# Designing a minibinder against an FMN-dependent NADPH-azoreductase

The target, an FMN-dependent NADPH-azoreductase from Pseudomonadota: MKILALSGSLRECSYNTAALKALGELSPDDVIVEIGEIKALPLFNPDLDEAQIPALQRLKAQLTQASGLIIASPEYAHGISGPMKNALDWLVSGVEFPYKPIMLINTSPRASHGLAALREVLTTMSGVIIDSAFVSIPLLSSELDKEGILENPELSGMLKAGLEAFFCQIKRSGESAL

The starting binder, a 73-residue miniprotein: SSYKARFGGVFTREELKRIFPNVNMKFKEKGGKVLYAEADNEEEFFKQYKKFLEEEAKKDPKKLRKKMHSLLQ

The binder's helix 2 lies against the target's V95, P98 and Y99. Helix 3 runs from the target's F44–E50 loop past D89 and S93 to a hydrophobic patch of V92, V121 and M125, while strand 1 reaches E120 and T123.

All structures and binding outcomes here are computer predictions rather than measurements. Each round makes replacements in the working design, the best binder so far.

## The faces of helices 2 and 3

Q: In the binder, K4 on strand 1 has no steady target contact, and E54 on helix 2 rests against the target's V95. Is binding lost with K4L and E54A?

A: No, predicted binding improves, and both replacements enter the working design. L4 stays clear of the target, and A54 only grazes V95. Removing a charge beside a hydrophobic residue may help, but neither replacement is tested alone.

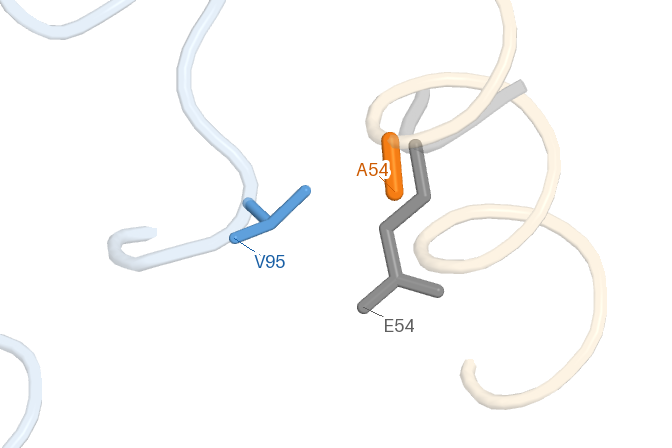
E54A beside the target's V95, with the old side chain gray, the new one orange and target residues blue. In every panel, a dashed line is a polar contact in that particular model; the text goes by what most predictions agree on, which may be fewer bonds.

Q: On helix 3, M68 touches the target's S93, while H69 contacts F44 and V92 and hydrogen-bonds to D89. How do M68Q and H69F affect recognition?

A: Predicted recognition suffers badly, with no reliable binding arrangement. Phenylalanine cannot replace histidine's hydrogen bond to D89, a plausible cause, though M68Q may contribute.

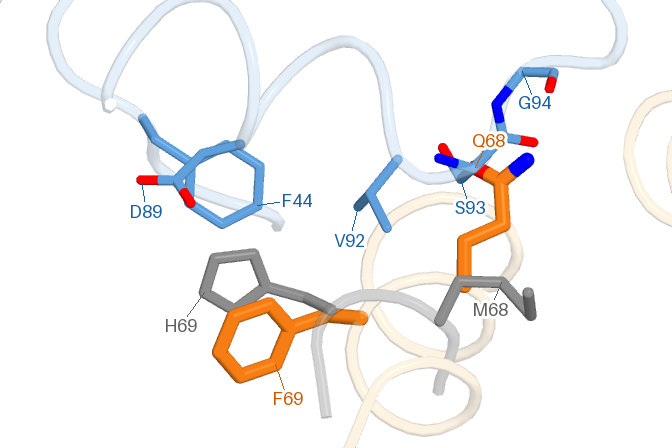
H69F and M68Q overlaid on the earlier pose, near the target's F44, D89 and S93.

Q: On helix 2, Y49 lies against the target's P98, and A54 grazes V95. Would a variant with Y49R and A54G be preferred?

A: No, the working design is predicted to bind far better, and the variant cannot be placed with confidence. Arginine removes an aromatic ring suited to proline, and glycine can loosen a helix; either could be responsible.

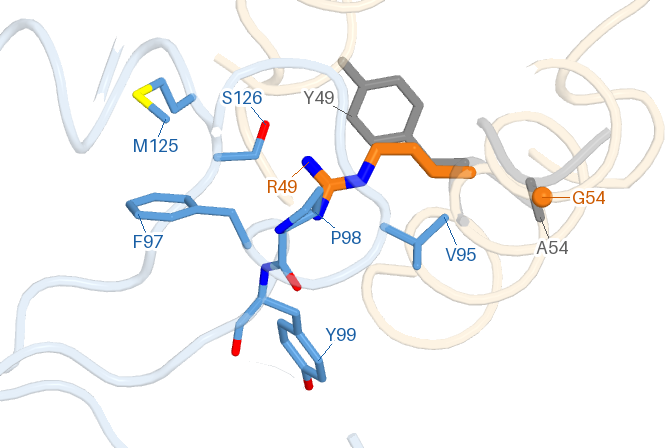
Y49R and A54G overlaid on the earlier pose, near the target's V95 and P98.

Q: On helix 3, K62 hydrogen-bonds to the backbone of the target's D47, and K66 touches P46 and forms a salt bridge with D47. Is binding lost with K62E and K66N?

A: Yes, predicted binding falls steeply, leaving no dependable model of the complex. Trading these positive charges for a negative and a neutral group probably suits the acidic loop poorly.

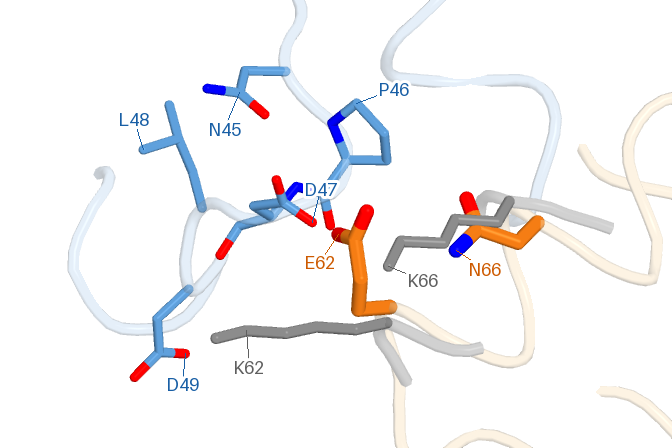
K62E and K66N overlaid on the earlier pose, near the target's P46, D47 and D49.

## Around the target's Y99

Q: Y3 on strand 1 brushes the target's T123 and S126, while E42 on helix 2 touches and hydrogen-bonds to Y99. What do Y3T and E42M do to recognition?

A: Predicted recognition declines. T3 has no steady contact, and M42 touches Y99 without the hydrogen bond. The target's S126 also switches partners, from the binder's F46 to Y49. The cause could lie with either replacement.

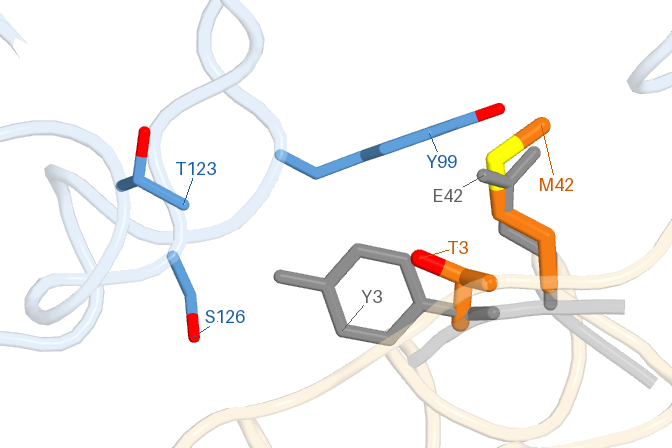
E42M and Y3T near the target's Y99, T123 and S126.

Q: E42 still holds its hydrogen bond to the target's Y99. Would E42V alone be preferred?

A: No, predicted binding is about equal, so E42 stays. Valine keeps contact with Y99, suggesting that the hydrogen bond is dispensable and does not by itself explain the previous round.

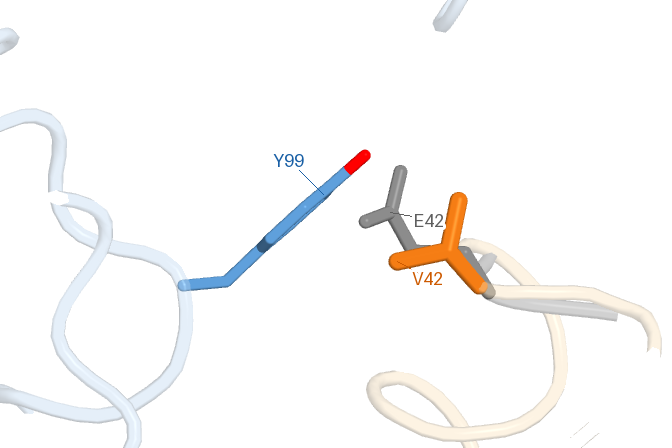
E42V beside the target's Y99.

Q: F46 on helix 2 sits against the target's P98, Y99 and S126, and K62 bonds to the backbone of D47. Is binding lost with F46R and K62R?

A: Yes, predicted binding drops sharply. R62 swaps the backbone bond for a salt bridge with D47, and R46 retains only Y99. The binder's K50 gains Y99, but E42 loses it and L53 loses V95. Disrupted aromatic packing is a likely cause, though K62R is not ruled out.

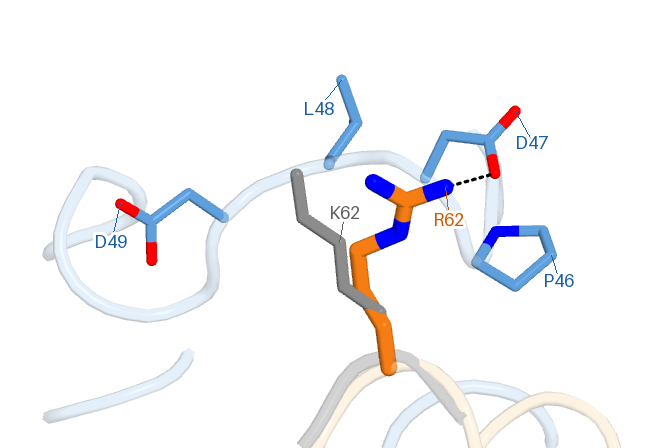
K62R beside the target's P46, D47 and L48.

## The target's S93 and the binder's periphery

Q: L64 on helix 3 makes only glancing contact with the target's S93. How does L64H affect recognition?

A: Predicted recognition improves, and H64 joins the working design. It hydrogen-bonds to the backbone of S93, which leucine's side chain cannot do. That bond probably explains the gain, even though the binder's R65 loses contact with the target's W90.

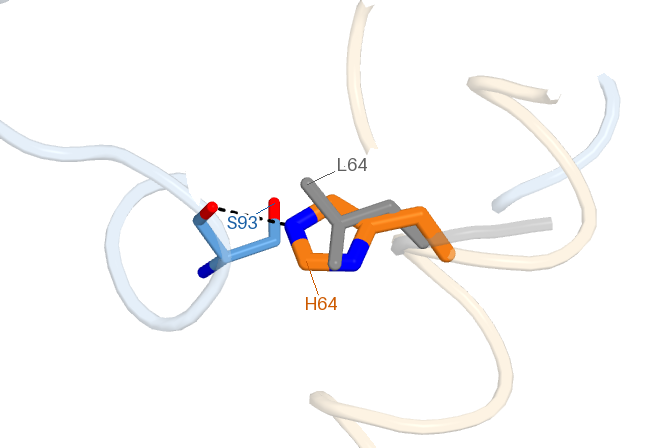
L64H beside the target's S93.

Q: R13 on helix 1 has no steady contact with the target. Would R13K be preferred?

A: No, the two are predicted to bind about equally, and R13 stays. Lysine keeps the charge and likewise lies away from the interface.

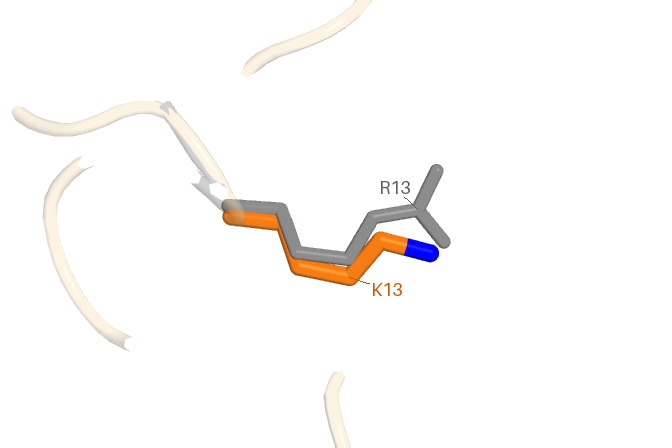
R13K, with no target residue close enough to draw.

Q: R6 on strand 1 touches the target's T123, and L53 on helix 2 touches V95. Is binding lost with R6Q and L53M?

A: Yes, predicted binding is much weaker. Q6 still touches T123, while M53 leaves V95 for S93, G94 and P98. Methionine may fit less well, or the charge near the target's E120 may be missed; the contacts do not settle it.

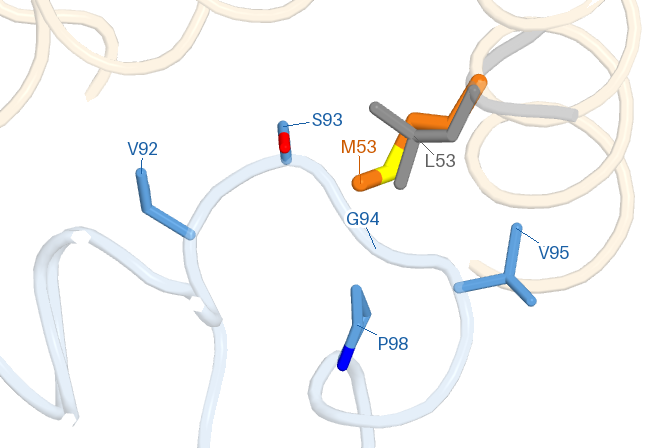
L53M near the target's S93, G94, V95 and P98.

Q: A54 grazes the target's V95, and H64 bonds to the backbone of S93. What do A54D and H64F do to recognition?

A: Predicted recognition deteriorates greatly, and no convincing complex emerges. Phenylalanine cannot make that hydrogen bond, and aspartate returns a negative charge beside V95. Both may contribute.

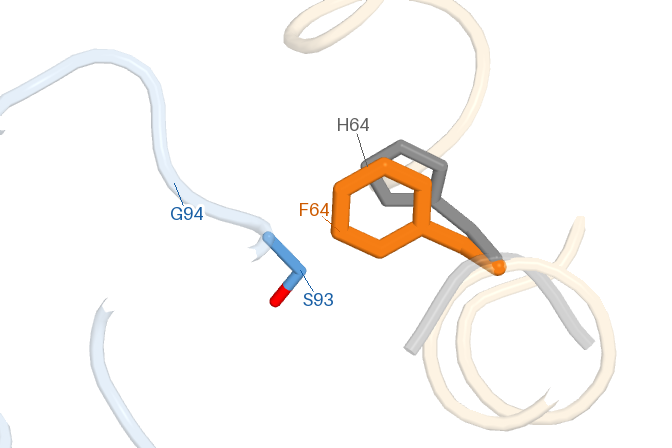
H64F overlaid on the earlier pose, near the target's S93 and G94.

## Beside the target's T124 and S126

Q: F46 nestles against the target's P98, Y99 and S126. Would F46H alone be preferred?

A: No, the working design is expected to bind far better, and the variant's placement is uncertain. Histidine is aromatic but smaller and more polar. Together with the F46R round, this suggests that the spot needs a hydrophobic ring.

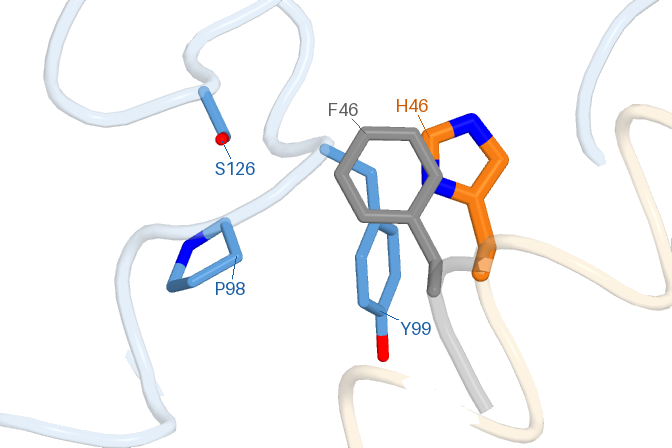
F46H near the target's P98, Y99 and S126.

Q: Neither G8, in a binder loop, nor F45, on helix 2, steadily contacts the target. Is binding lost with G8N and F45Y?

A: No, predicted binding strengthens, and both enter the working design. N8 brushes the target's T124, and Y45 brushes S126. Polar groups may suit these hydroxyl-bearing neighbours, but such light contacts explain little, and the credit cannot be divided.

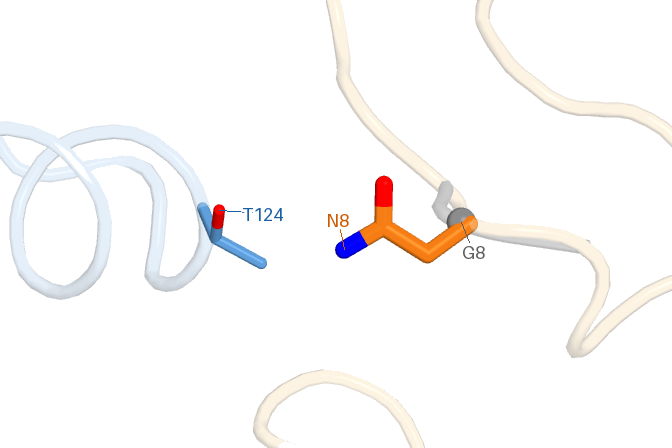
G8N beside the target's T124.

## Along helix 3

Q: K50 on helix 2 now touches the target's P98, while L72 on helix 3 fills the patch of V92, V121, T124 and M125. How do K50R and L72V affect recognition?

A: Predicted recognition looks essentially the same, so neither is kept. R50 hydrogen-bonds to the backbone of P98. V72 keeps V92, V121 and M125, and its backbone bonds to K85, while the binder's L71 takes over T124. A smaller hydrophobic residue seems tolerable, at least alongside R50.

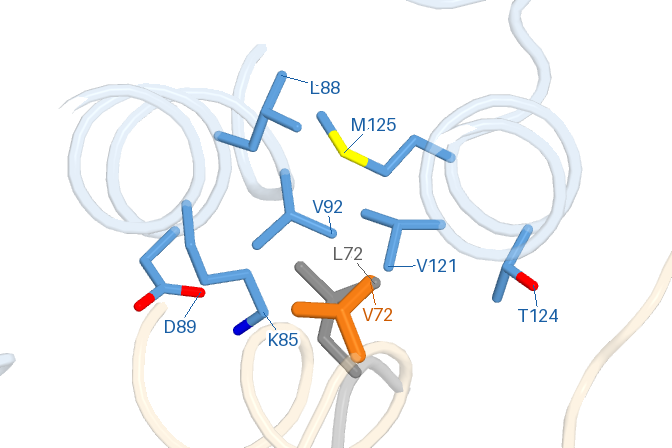
L72V near the target's K85, V92, V121, T124 and M125.

Q: R65 touches the target's P46, hydrogen-bonds to the backbone of P46 and L48, and forms a salt bridge with E50. Would R65I be preferred?

A: No, predicted binding is about the same, and R65 stays. Isoleucine gives up the polar bonds but lies against F44, P46 and E50, while the binder's M68 loses V92. Hydrophobic packing apparently compensates.

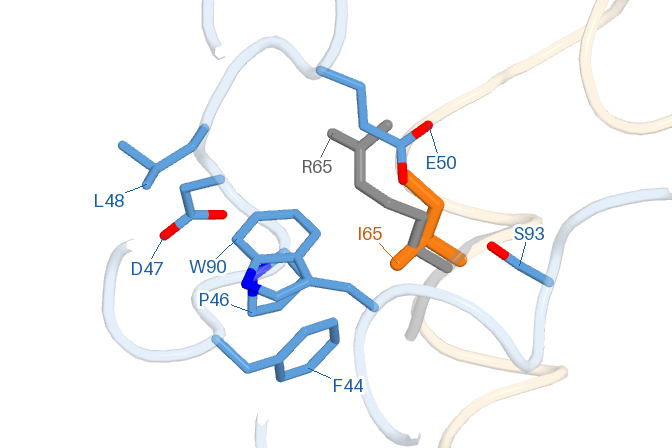
R65I near the target's F44, P46, L48 and E50.

Q: R6 touches the target's T123 and now forms a salt bridge with E120, while R65 keeps its bonds to P46, L48 and E50. Is binding lost with R6I and R65T?

A: Yes, predicted binding falls greatly, with no trustworthy arrangement. Threonine may offer neither arginine's reach nor isoleucine's packing. Losing the E120 salt bridge could also be responsible.

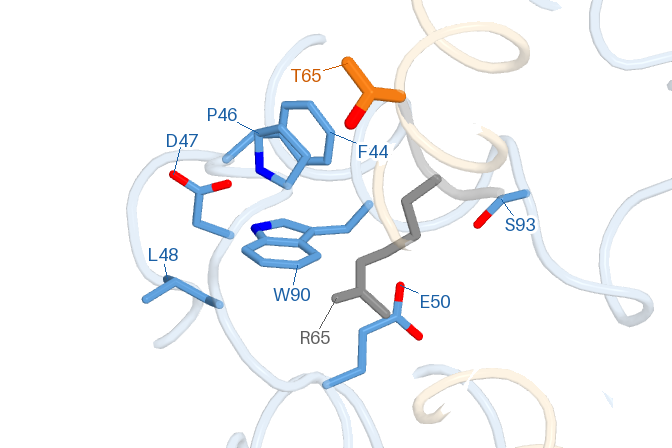
R65T near the target's F44, P46, L48 and E50.

Q: L72 occupies the target's patch of V92, V121, T124 and M125. What does L72K do to recognition?

A: Predicted recognition suffers severely, and the binder finds no well-defined position. Since valine appears acceptable here, the likely problem is a charge among hydrophobic side chains.

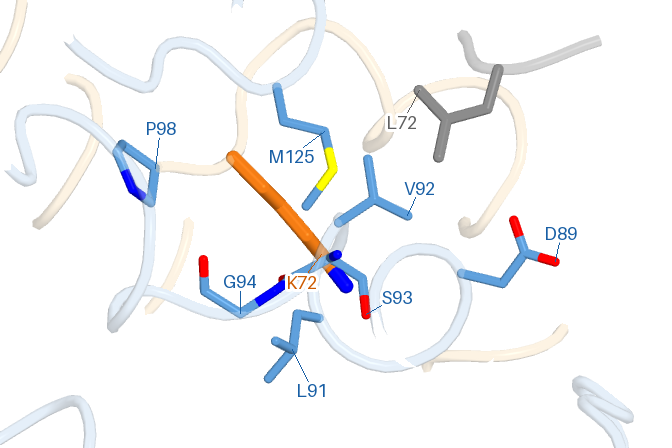
L72K overlaid on the earlier pose, near the target's D89, V92 and M125.

Q: K66 now rests against the target's P46 without its earlier salt bridge. Would K66V be preferred?

A: No, the working design is predicted to bind far better, and the variant's placement is unreliable. The P46 contact alone hardly explains this. Valine removes positive charge near the acidic loop, as K66N does, and is also less suited to a helix.

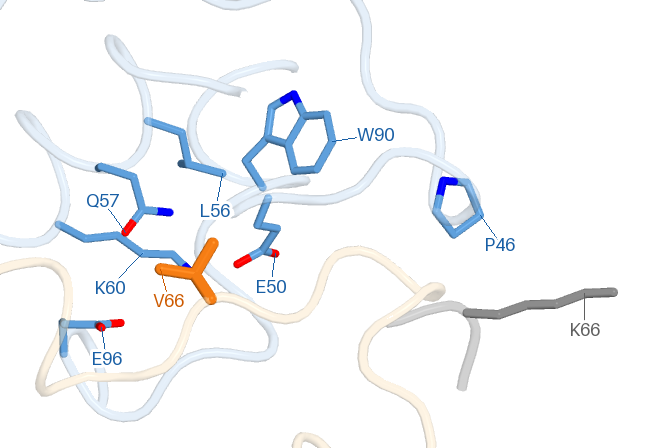
K66V overlaid on the earlier pose, near the target's P46 and E50.

## What this target wants

The best design carries K4L, G8N, F45Y, E54A and L64H. It is predicted to bind far better than the start, with a confidently modelled interface.

Its sequence: SSYLARFNGVFTREELKRIFPNVNMKFKEKGGKVLYAEADNEEEYFKQYKKFLAEEAKKDPKKHRKKMHSLLQ

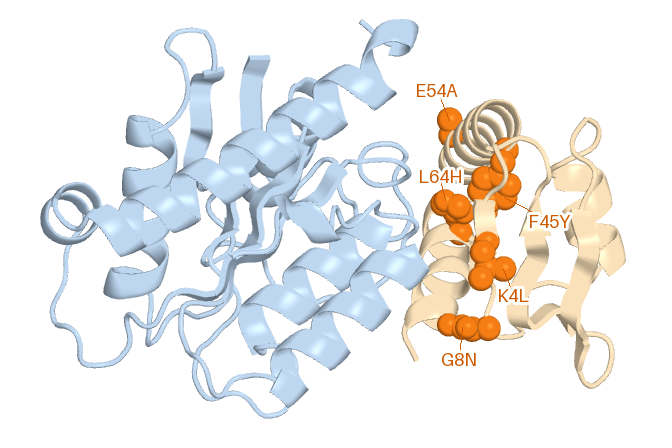
The final complex, with the target pale blue, the binder pale orange and side chains that differ from the start as orange spheres.

The predictions favor a hydrophobic ring at binder position 46 against the target's P98 and Y99, a hydrophobic residue at 72 against V92, V121 and M125, and lysine at 66 beside the acidic loop. They also favor histidine at 64, bonding to the backbone of the target's S93.

Evidence from paired replacements, which is less certain, supports keeping the binder's R6, Y49, L53, K62, M68 and H69, along with the pairs L4 with A54 and N8 with Y45. Position 42 accepts glutamate or valine, and 65 accepts arginine or isoleucine.

The predictions argue against polar side chains at 46, a charge at 72, and less positive charge facing the target's D47 and E50, unless new packing compensates, as it seems to at 65.